Client: How can a nanobody grip a surface where aromatic rings lie among charged and polar side chains? The target is a HAD domain-containing protein from Candidatus Methylopumilus planktonicus.

Target: MKAKYLFLDFDGVLHSSLCADNDRFSKVNLLSQAFISSPCQIIISSSWRFQFTLDQMKKMLPVNISNLIIDVTGDAITAEYARYFEIKQWLTNKQKPFADWMAIDDSVNEFPPDCPNLIATKSSQGITKDQIIELKQWLD

Starting nanobody: QVQLQESGGGLVQAGGSLRLSCAASGSIGRRYVVTWYRQAPGKQREWVATMLSPRLISYASSVEGRFTLSRDNAKNTVYLQMNSLKPEDTAVYYCNLQDEDGSYWGQGTQVTVSS

Folding the sequences together gives this model.
């Protein structure tokens, strides 16, 4: 089977961007349900990659998610659609520019309009069952 | 077999301009990504710019506003226009082309910027 790459944001995805510290990662158990029978390789695309190491971020997450995390995206790119370019640069650097990939992210303006590779969340909610349905359909 | 040829390097005074070319020969896939890198002596190779498509182009912060990528589809050639050159731009410049079938490199072209 061809590898599937999921680019995972944190703020506005794994929790509401307005959440209190005690509510951080409140959505991770919901996300975990998508990977039970259909694992993928996860790359962290979050700005948290500038404040924490990969190992530190993996320790913040449950084992069934952290075991799927293989890398972070690289340095920030100053451009229109910056998150999209950061993702595509990671893929290009791995010599996989046309790999099967998806992003879960609340920053819609950092992707081209109607990007087919974006599962968009609302910052105030984080991931919901609707996005889990989209994710499972891609993983199938 | 795809072959890439870089050209357009040379010696230029600070503040000057050069246009590098990356010309592809052989059978290239319909979708491809072109990336420019540079490497100064004794340093690691540095990313310069990536063209995902003619309208989706990104640049390293060190060159943004000074360097511009463009493509001539009729000639299968990608150009790197380098303006306002600085001594720290001195390096061998390499282009990389990746399509669905593979990753291809040129042999590089030297750019030397004198102060």
């Amino acid at each position: 089977m061809k590898a599937k790459y999921l680019f995972l944001d944190f703020d506005g995805v794994l929790h509401s961007s307005l959440c209190a510290d005690n509510d951080r990662f409140s959505k991770v158990n919901l996300l975990s349900q998508a990977f039970i029978s259909s694992p993928c390789q996860i790359i962290i695309s979050s700005s948290w990659r500038f404040q924490f190491t990969l190992d530190q971020m993996k320790k913040m997450l449950p084992v069934n998610i952290s075991n799927l995390i293989i890398d972070v995206t690289g340095d920030a790119i100053t451009a229109e659609y910056a998150r999209y370019f950061e993702i595509k640069q990671w893929l290009t650097n791995k010599q996989k520019p046309f790999a099967d990939w998806m992003a879960i992210d609340d920053s819609v303006n950092e992707f081209p309009p109607d990007c087919p590779n974006l599962i968009a969340t609302k910052s105030s909610q984080g991931i919901t069952k609707d996005q889990i349905i989209e994710l499972k359909q891609w993983l199938d | 077999q795809v072959q890439l040829q870089e050209s357009g390097g040379g010696l230029v005074q600070a503040g000057g301009s050069l246009r590098l070319s990356c010309a592809a020969s052989g059978s290239i896939g319909r979708r491809y990504v072109v990336t420019w890198y540079r490497q100064a002596p004794g340093k690691q190779r540095e990313w310069v710019a990536t063209m995902l498509s003619p309208r989706l182009i990104s640049y390293a912060s060190s060159v943004e506003g000074r360097f511009t990528l463009s493509r001539d589809n009729a000639k299968n050639t990608v150009y790197l226009q380098m303006n306002s050159l600085k001594p720290e731009d001195t390096a061998v410049y390499y282009c990389n082309l990746q399509d669905e079938d593979g990753s291809y490199w040129g042999q590089g072209t030297q750019v030397t910027v004198s102060s």

Consultant: It must cover the rings without burying polar groups unpartnered. The structures and binding outcomes here are computational estimates, not measurements. Numbering runs sequentially along each chain, not by an antibody scheme. Each step mutates the reference, the best binder so far.

Client: What about L56G+S103G? L56 in CDR2 touches target Y81 and F85, and S103 in CDR3 meets target Q95.

Consultant: The pair is predicted to diminish binding sharply. No reliable pose emerges. Losing both side chains may cost packing and loosen the loops.

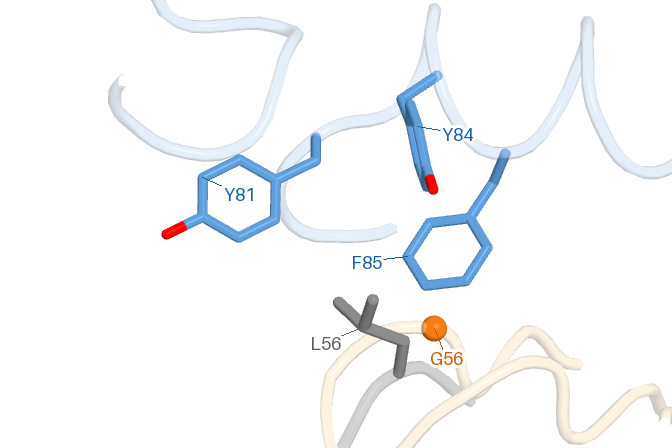
L56G overlaid on the reference pose, with the old side chain gray, the new residue orange and target Y81, Y84 and F85 blue. The close-ups each come from a single predicted structure, whose polar contacts are dashed; the text counts only contacts that most of the models share.

Client: And Y32F+L56W? That enlarges the same leucine and changes CDR1's Y32, which grazes target F98.

Consultant: Predicted binding diminishes greatly, with no dependable placement. Tryptophan might crowd the target's rings, though its effect isn't isolated.

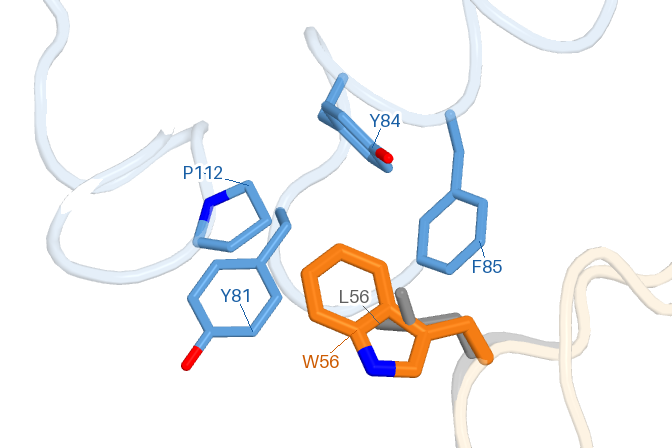
L56W beside target Y81, Y84, F85 and P112.

Client: What of R31S+S103D? R31 lies against target F98, and S103 against target Q95.

Consultant: This is predicted to diminish binding severely. The pose is uncertain, but serine may be too short to cover that ring.

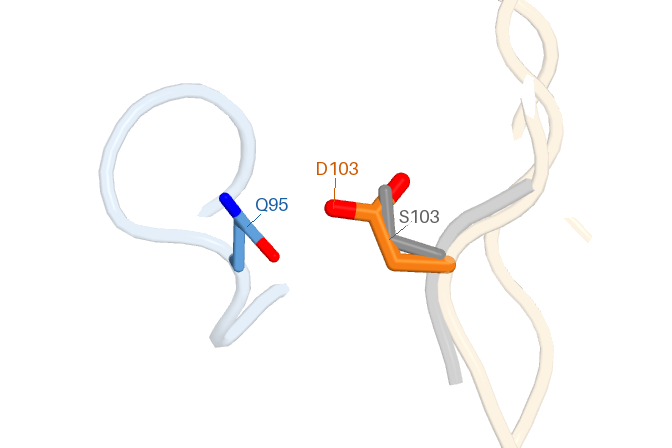
S103D overlaid on the reference pose near target Q95.

Client: How does L52Q fare? This CDR2 leucine rests on target Y84, F85 and K88.

Consultant: It is predicted to boost binding and becomes the reference. Q52 keeps target F85 and K88 and hydrogen-bonds to target T92, while binder L56 trades target Y81 for Y84. A polar tip probably suits this partly polar helix face.

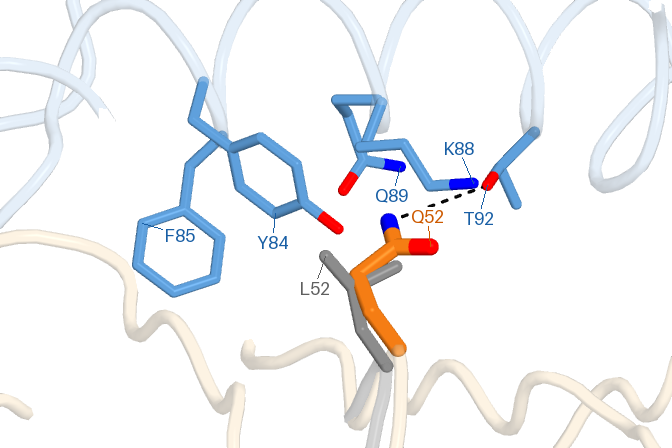
L52Q among target Y84, F85, K88 and T92.

Client: What about Q52W+Q98L? Q52 has those contacts, while CDR3's Q98 hydrogen-bonds to the target's T92 backbone and touches its T92, Q95 and P97.

Consultant: Together they are predicted to diminish binding heavily, leaving no trustworthy pose. Leucine's side chain cannot make that hydrogen bond, and tryptophan may be too bulky.

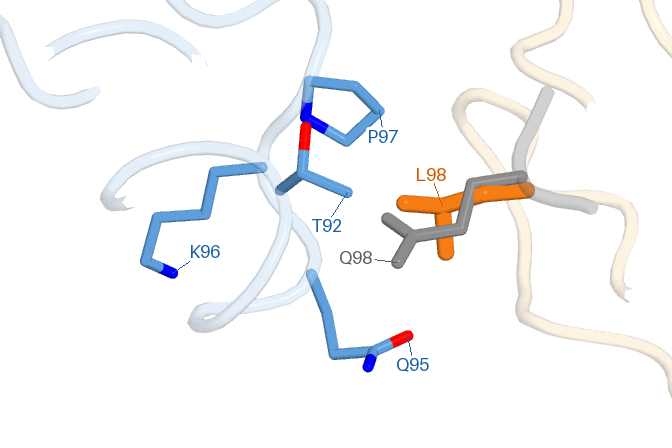
Q98L near target T92, Q95 and P97.

Client: And Y32L+Q98Y, changing the light touch on target F98 and that same backbone bond?

Consultant: Modelled binding diminishes steeply, and the binder has no clear placement. Tyrosine may not fit where glutamine reaches the backbone, although Y32L could contribute.

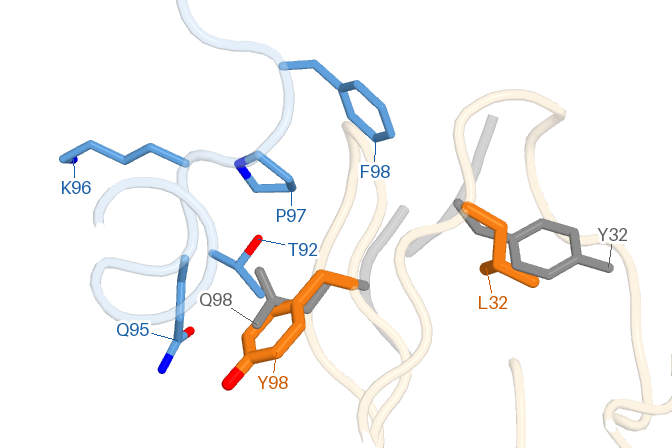
Q98Y and Y32L overlaid on the reference pose near target T92, Q95, P97 and F98.

Client: What does T50L+S58A do? In CDR2, T50 hydrogen-bonds to target Q89, and S58 touches target F85.

Consultant: It is predicted to boost binding, so both mutations carry forward. L50 and A58 both contact target F85, and L50 also meets Q89. Binder Q52 leaves target F85 and T92 to touch Y84 and hydrogen-bond to K88, while binder L56 regains target Y81. More nonpolar cover for F85 plausibly helps.

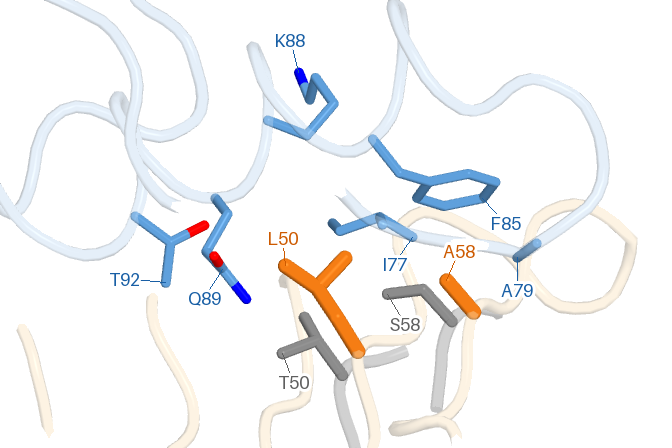
T50L and S58A near target I77, F85 and Q89.

Client: How about R31F+Q52E? R31 covers target F98, and Q52 now meets target Y84 and K88.

Consultant: The combination is predicted to diminish binding greatly. Yet E52 hydrogen-bonds to target Y84 and forms a salt bridge with K88. F31 still touches target F98, but binder V33 no longer does, which may matter. Attractive new bonds don't guarantee a better design.

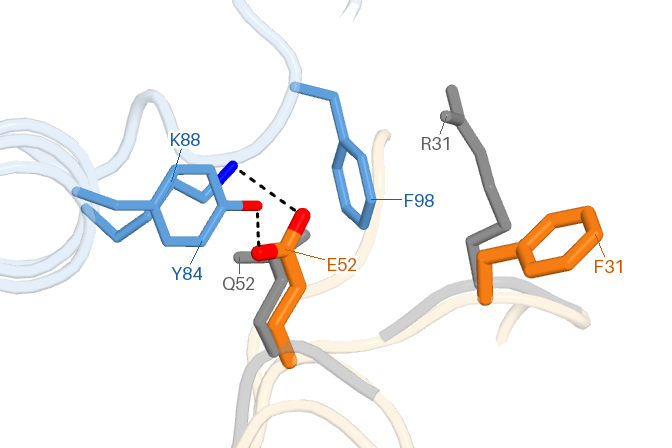
Q52E and R31F with target Y84, K88 and F98.

Client: And L56G+D99S? L56 now spans target Y81, Y84, F85 and P112, while D99 only brushes target P97 and F98.

Consultant: Expected binding diminishes sharply, without a credible pose. As in the earlier glycine step, uncovering the aromatic patch is a likely cause.

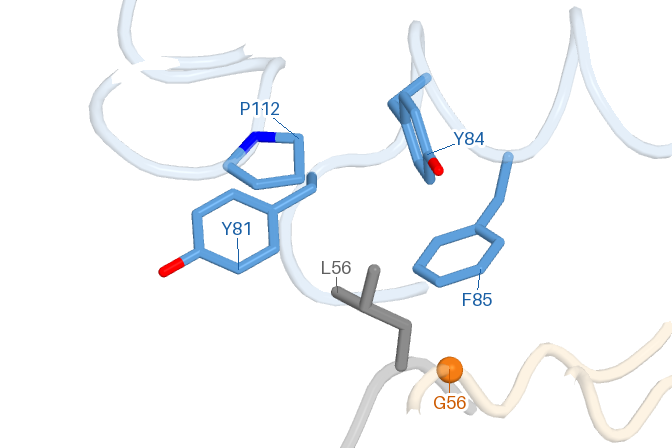
L56G facing target Y81, Y84, F85 and P112.

Client: What about S53T, at a CDR2 position without persistent target contact?

Consultant: Binding is predicted to stay about level, and the reference stands. Threonine finds no lasting partner either, which probably explains the indifference.

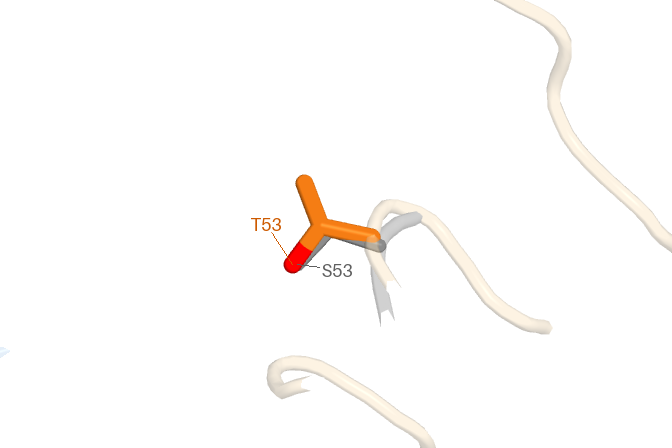
S53T, with no target residue near enough to draw.

Client: What does R31F do alone, where arginine lies on target F98?

Consultant: It is predicted to diminish binding. F31 keeps that contact, but binder V33 again loses it, suggesting that a rigid ring shares F98 less well than flexible arginine. The drop was larger with Q52E included, which the contacts don't explain.

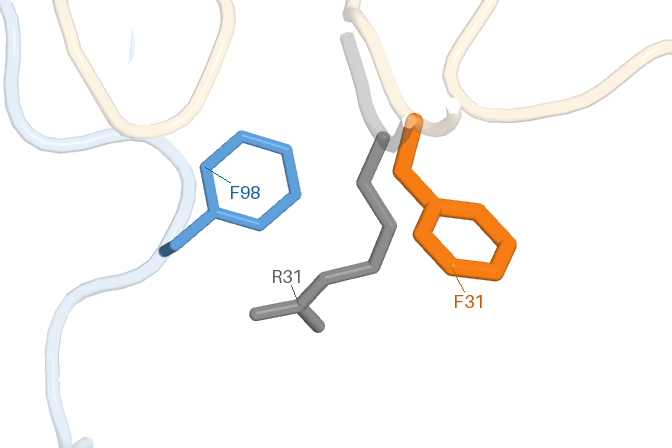
R31F beside target F98.

Client: And Y32F+Q98Y? Y32 skims target F98, and Q98 bonds to the target's T92 backbone.

Consultant: This step is predicted to diminish binding markedly, with no settled pose. Every replacement of Q98 so far points to that bond's value, though each has a companion mutation.

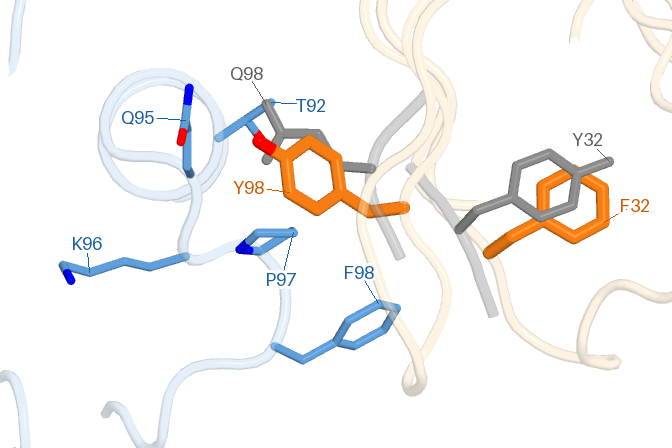
Q98Y and Y32F near target T92, Q95, P97 and F98.

Client: What of L50T+A58N? Both old residues touch target F85, and L50 also reaches target Q89.

Consultant: Computed binding diminishes drastically, and the placement is unreliable. Polar side chains presumably undo the nonpolar cover around F85.

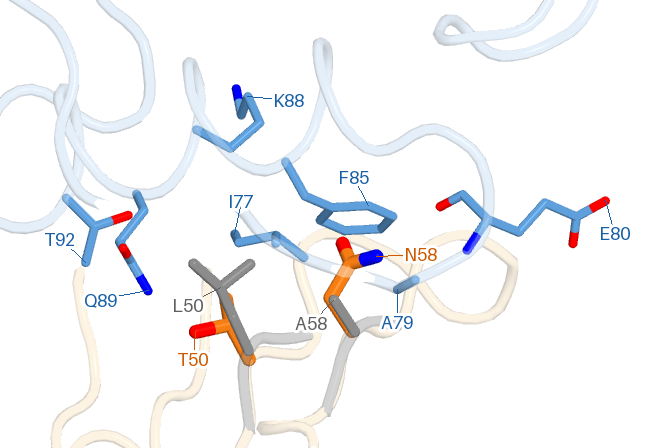
L50T and A58N overlaid on the reference pose near target I77, F85 and Q89.

Client: How about V33T+S103G? V33 sits against target P97 and F98, and S103 against target Q95.

Consultant: They are predicted to diminish binding substantially. T33 retains only target F98, and G103 has no stable partner. Either loss could be responsible.

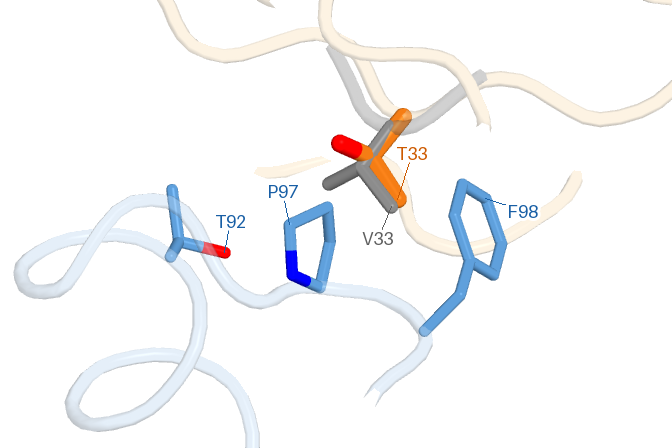
V33T near target T92, P97 and F98.

Client: And R31A+L56S, at the contacts with target F98 and the patch around target F85?

Consultant: Predicted binding diminishes by a wide margin, with no convincing pose. Shorter side chains probably leave both aromatic areas exposed.

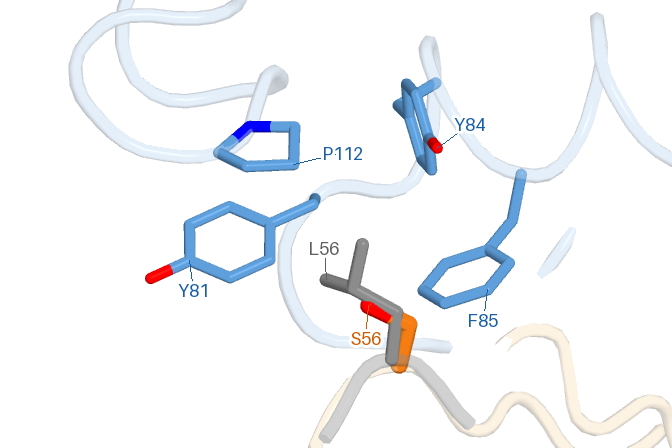
L56S facing target Y81, Y84, F85 and P112.

Client: What about L50Y+Q52D? L50 touches target F85 and Q89, while Q52 touches target Y84 and hydrogen-bonds to K88.

Consultant: The pair is predicted to boost binding and joins the reference. Y50 stretches over target F85, K88, Q89 and T92, hydrogen-bonding to T92. D52 hydrogen-bonds to target Y84 and forms a salt bridge with K88. Broad coverage with matched polar groups likely helps, but E52 makes similar bonds in a losing design, so charge alone can't take the credit.

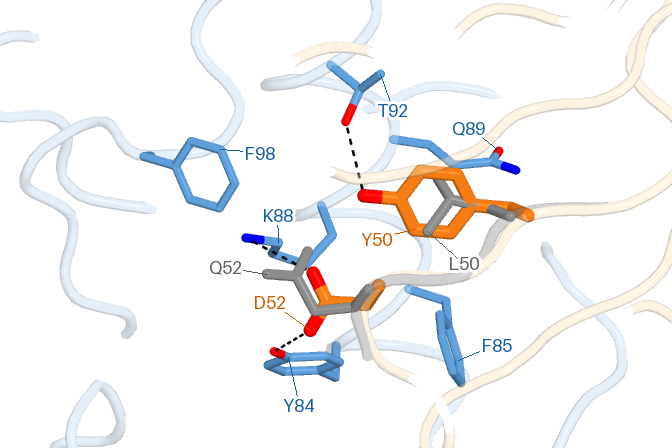
L50Y and Q52D along target Y84, F85, K88, Q89 and T92.

Client: And Y50T+L56I? Y50 has those helix contacts, and L56 covers target Y81, Y84, F85 and P112.

Consultant: This is predicted to diminish binding strongly. T50 keeps only target F85, and I56 misses Y81. Binder D52 gains target F85, but framework W47 loses target Q89, and binder Q98 loses target Q95. Reduced coverage seems the likely cost.

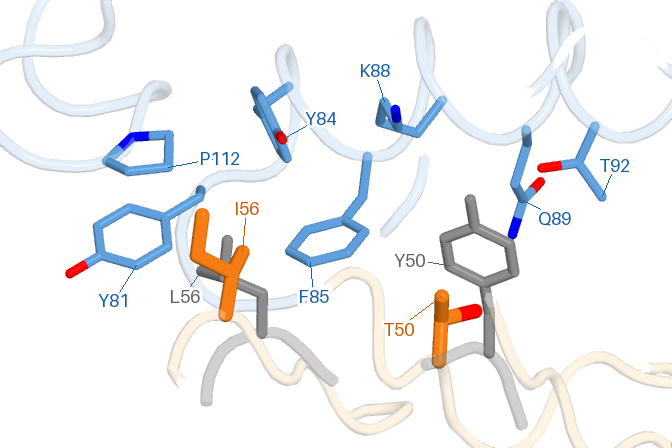
L56I and Y50T near target Y81, F85, Q89 and T92.

Client: What about D52Q+I57M? D52 bonds to target Y84 and K88, while I57 hardly reaches target F85.

Consultant: Modelled binding diminishes sharply. Q52 holds just a hydrogen bond to target K88, and M57 stays peripheral. Binder W47 and Y50 lose target Q89, and Y50 loses its bond to target T92. Aspartate may help seat the tyrosine, though I57M could share the blame.

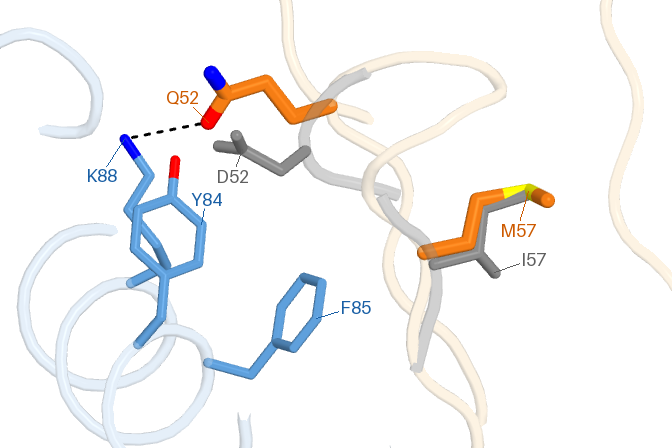
D52Q and I57M near target Y84, F85 and K88.

Client: Which design comes out best overall?

Consultant: The one carrying T50Y+L52D+S58A relative to the start. These mutations are predicted to boost binding greatly, with a confidently modelled interface.

Final nanobody: QVQLQESGGGLVQAGGSLRLSCAASGSIGRRYVVTWYRQAPGKQREWVAYMDSPRLIAYASSVEGRFTLSRDNAKNTVYLQMNSLKPEDTAVYYCNLQDEDGSYWGQGTQVTVSS

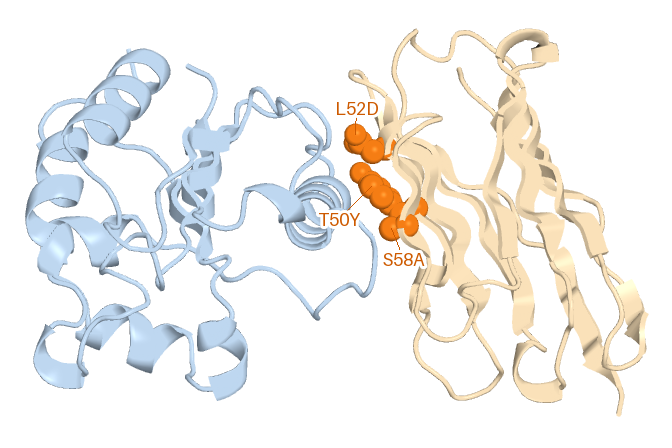
The whole complex, with the target pale blue, the binder pale orange and the T50Y, L52D and S58A side chains as orange spheres.

Client: So what does this target want from a binder?

Consultant: The predictions favor a CDR2 that combines nonpolar cover with polar partners. Leucine at 56 covers target Y81, Y84, F85 and P112, with a small alanine at 58 beside F85. Tyrosine at 50 spans the helix to target T92, paired with aspartate at 52 for target Y84 and K88.

Around these, they favor keeping the amide of binder Q98 at the target's T92 backbone, flexible R31 and nonpolar V33 on target F98, and S103 by target Q95. Binder W47 touches target I77 and Q89, and binder E100 touches target F98, though neither is varied.

They disfavor phenylalanine at 31, and designs that replace L56 or Q98 or return threonine to 50. Most of that evidence comes from paired mutations, so it supports combinations more firmly than individual residues.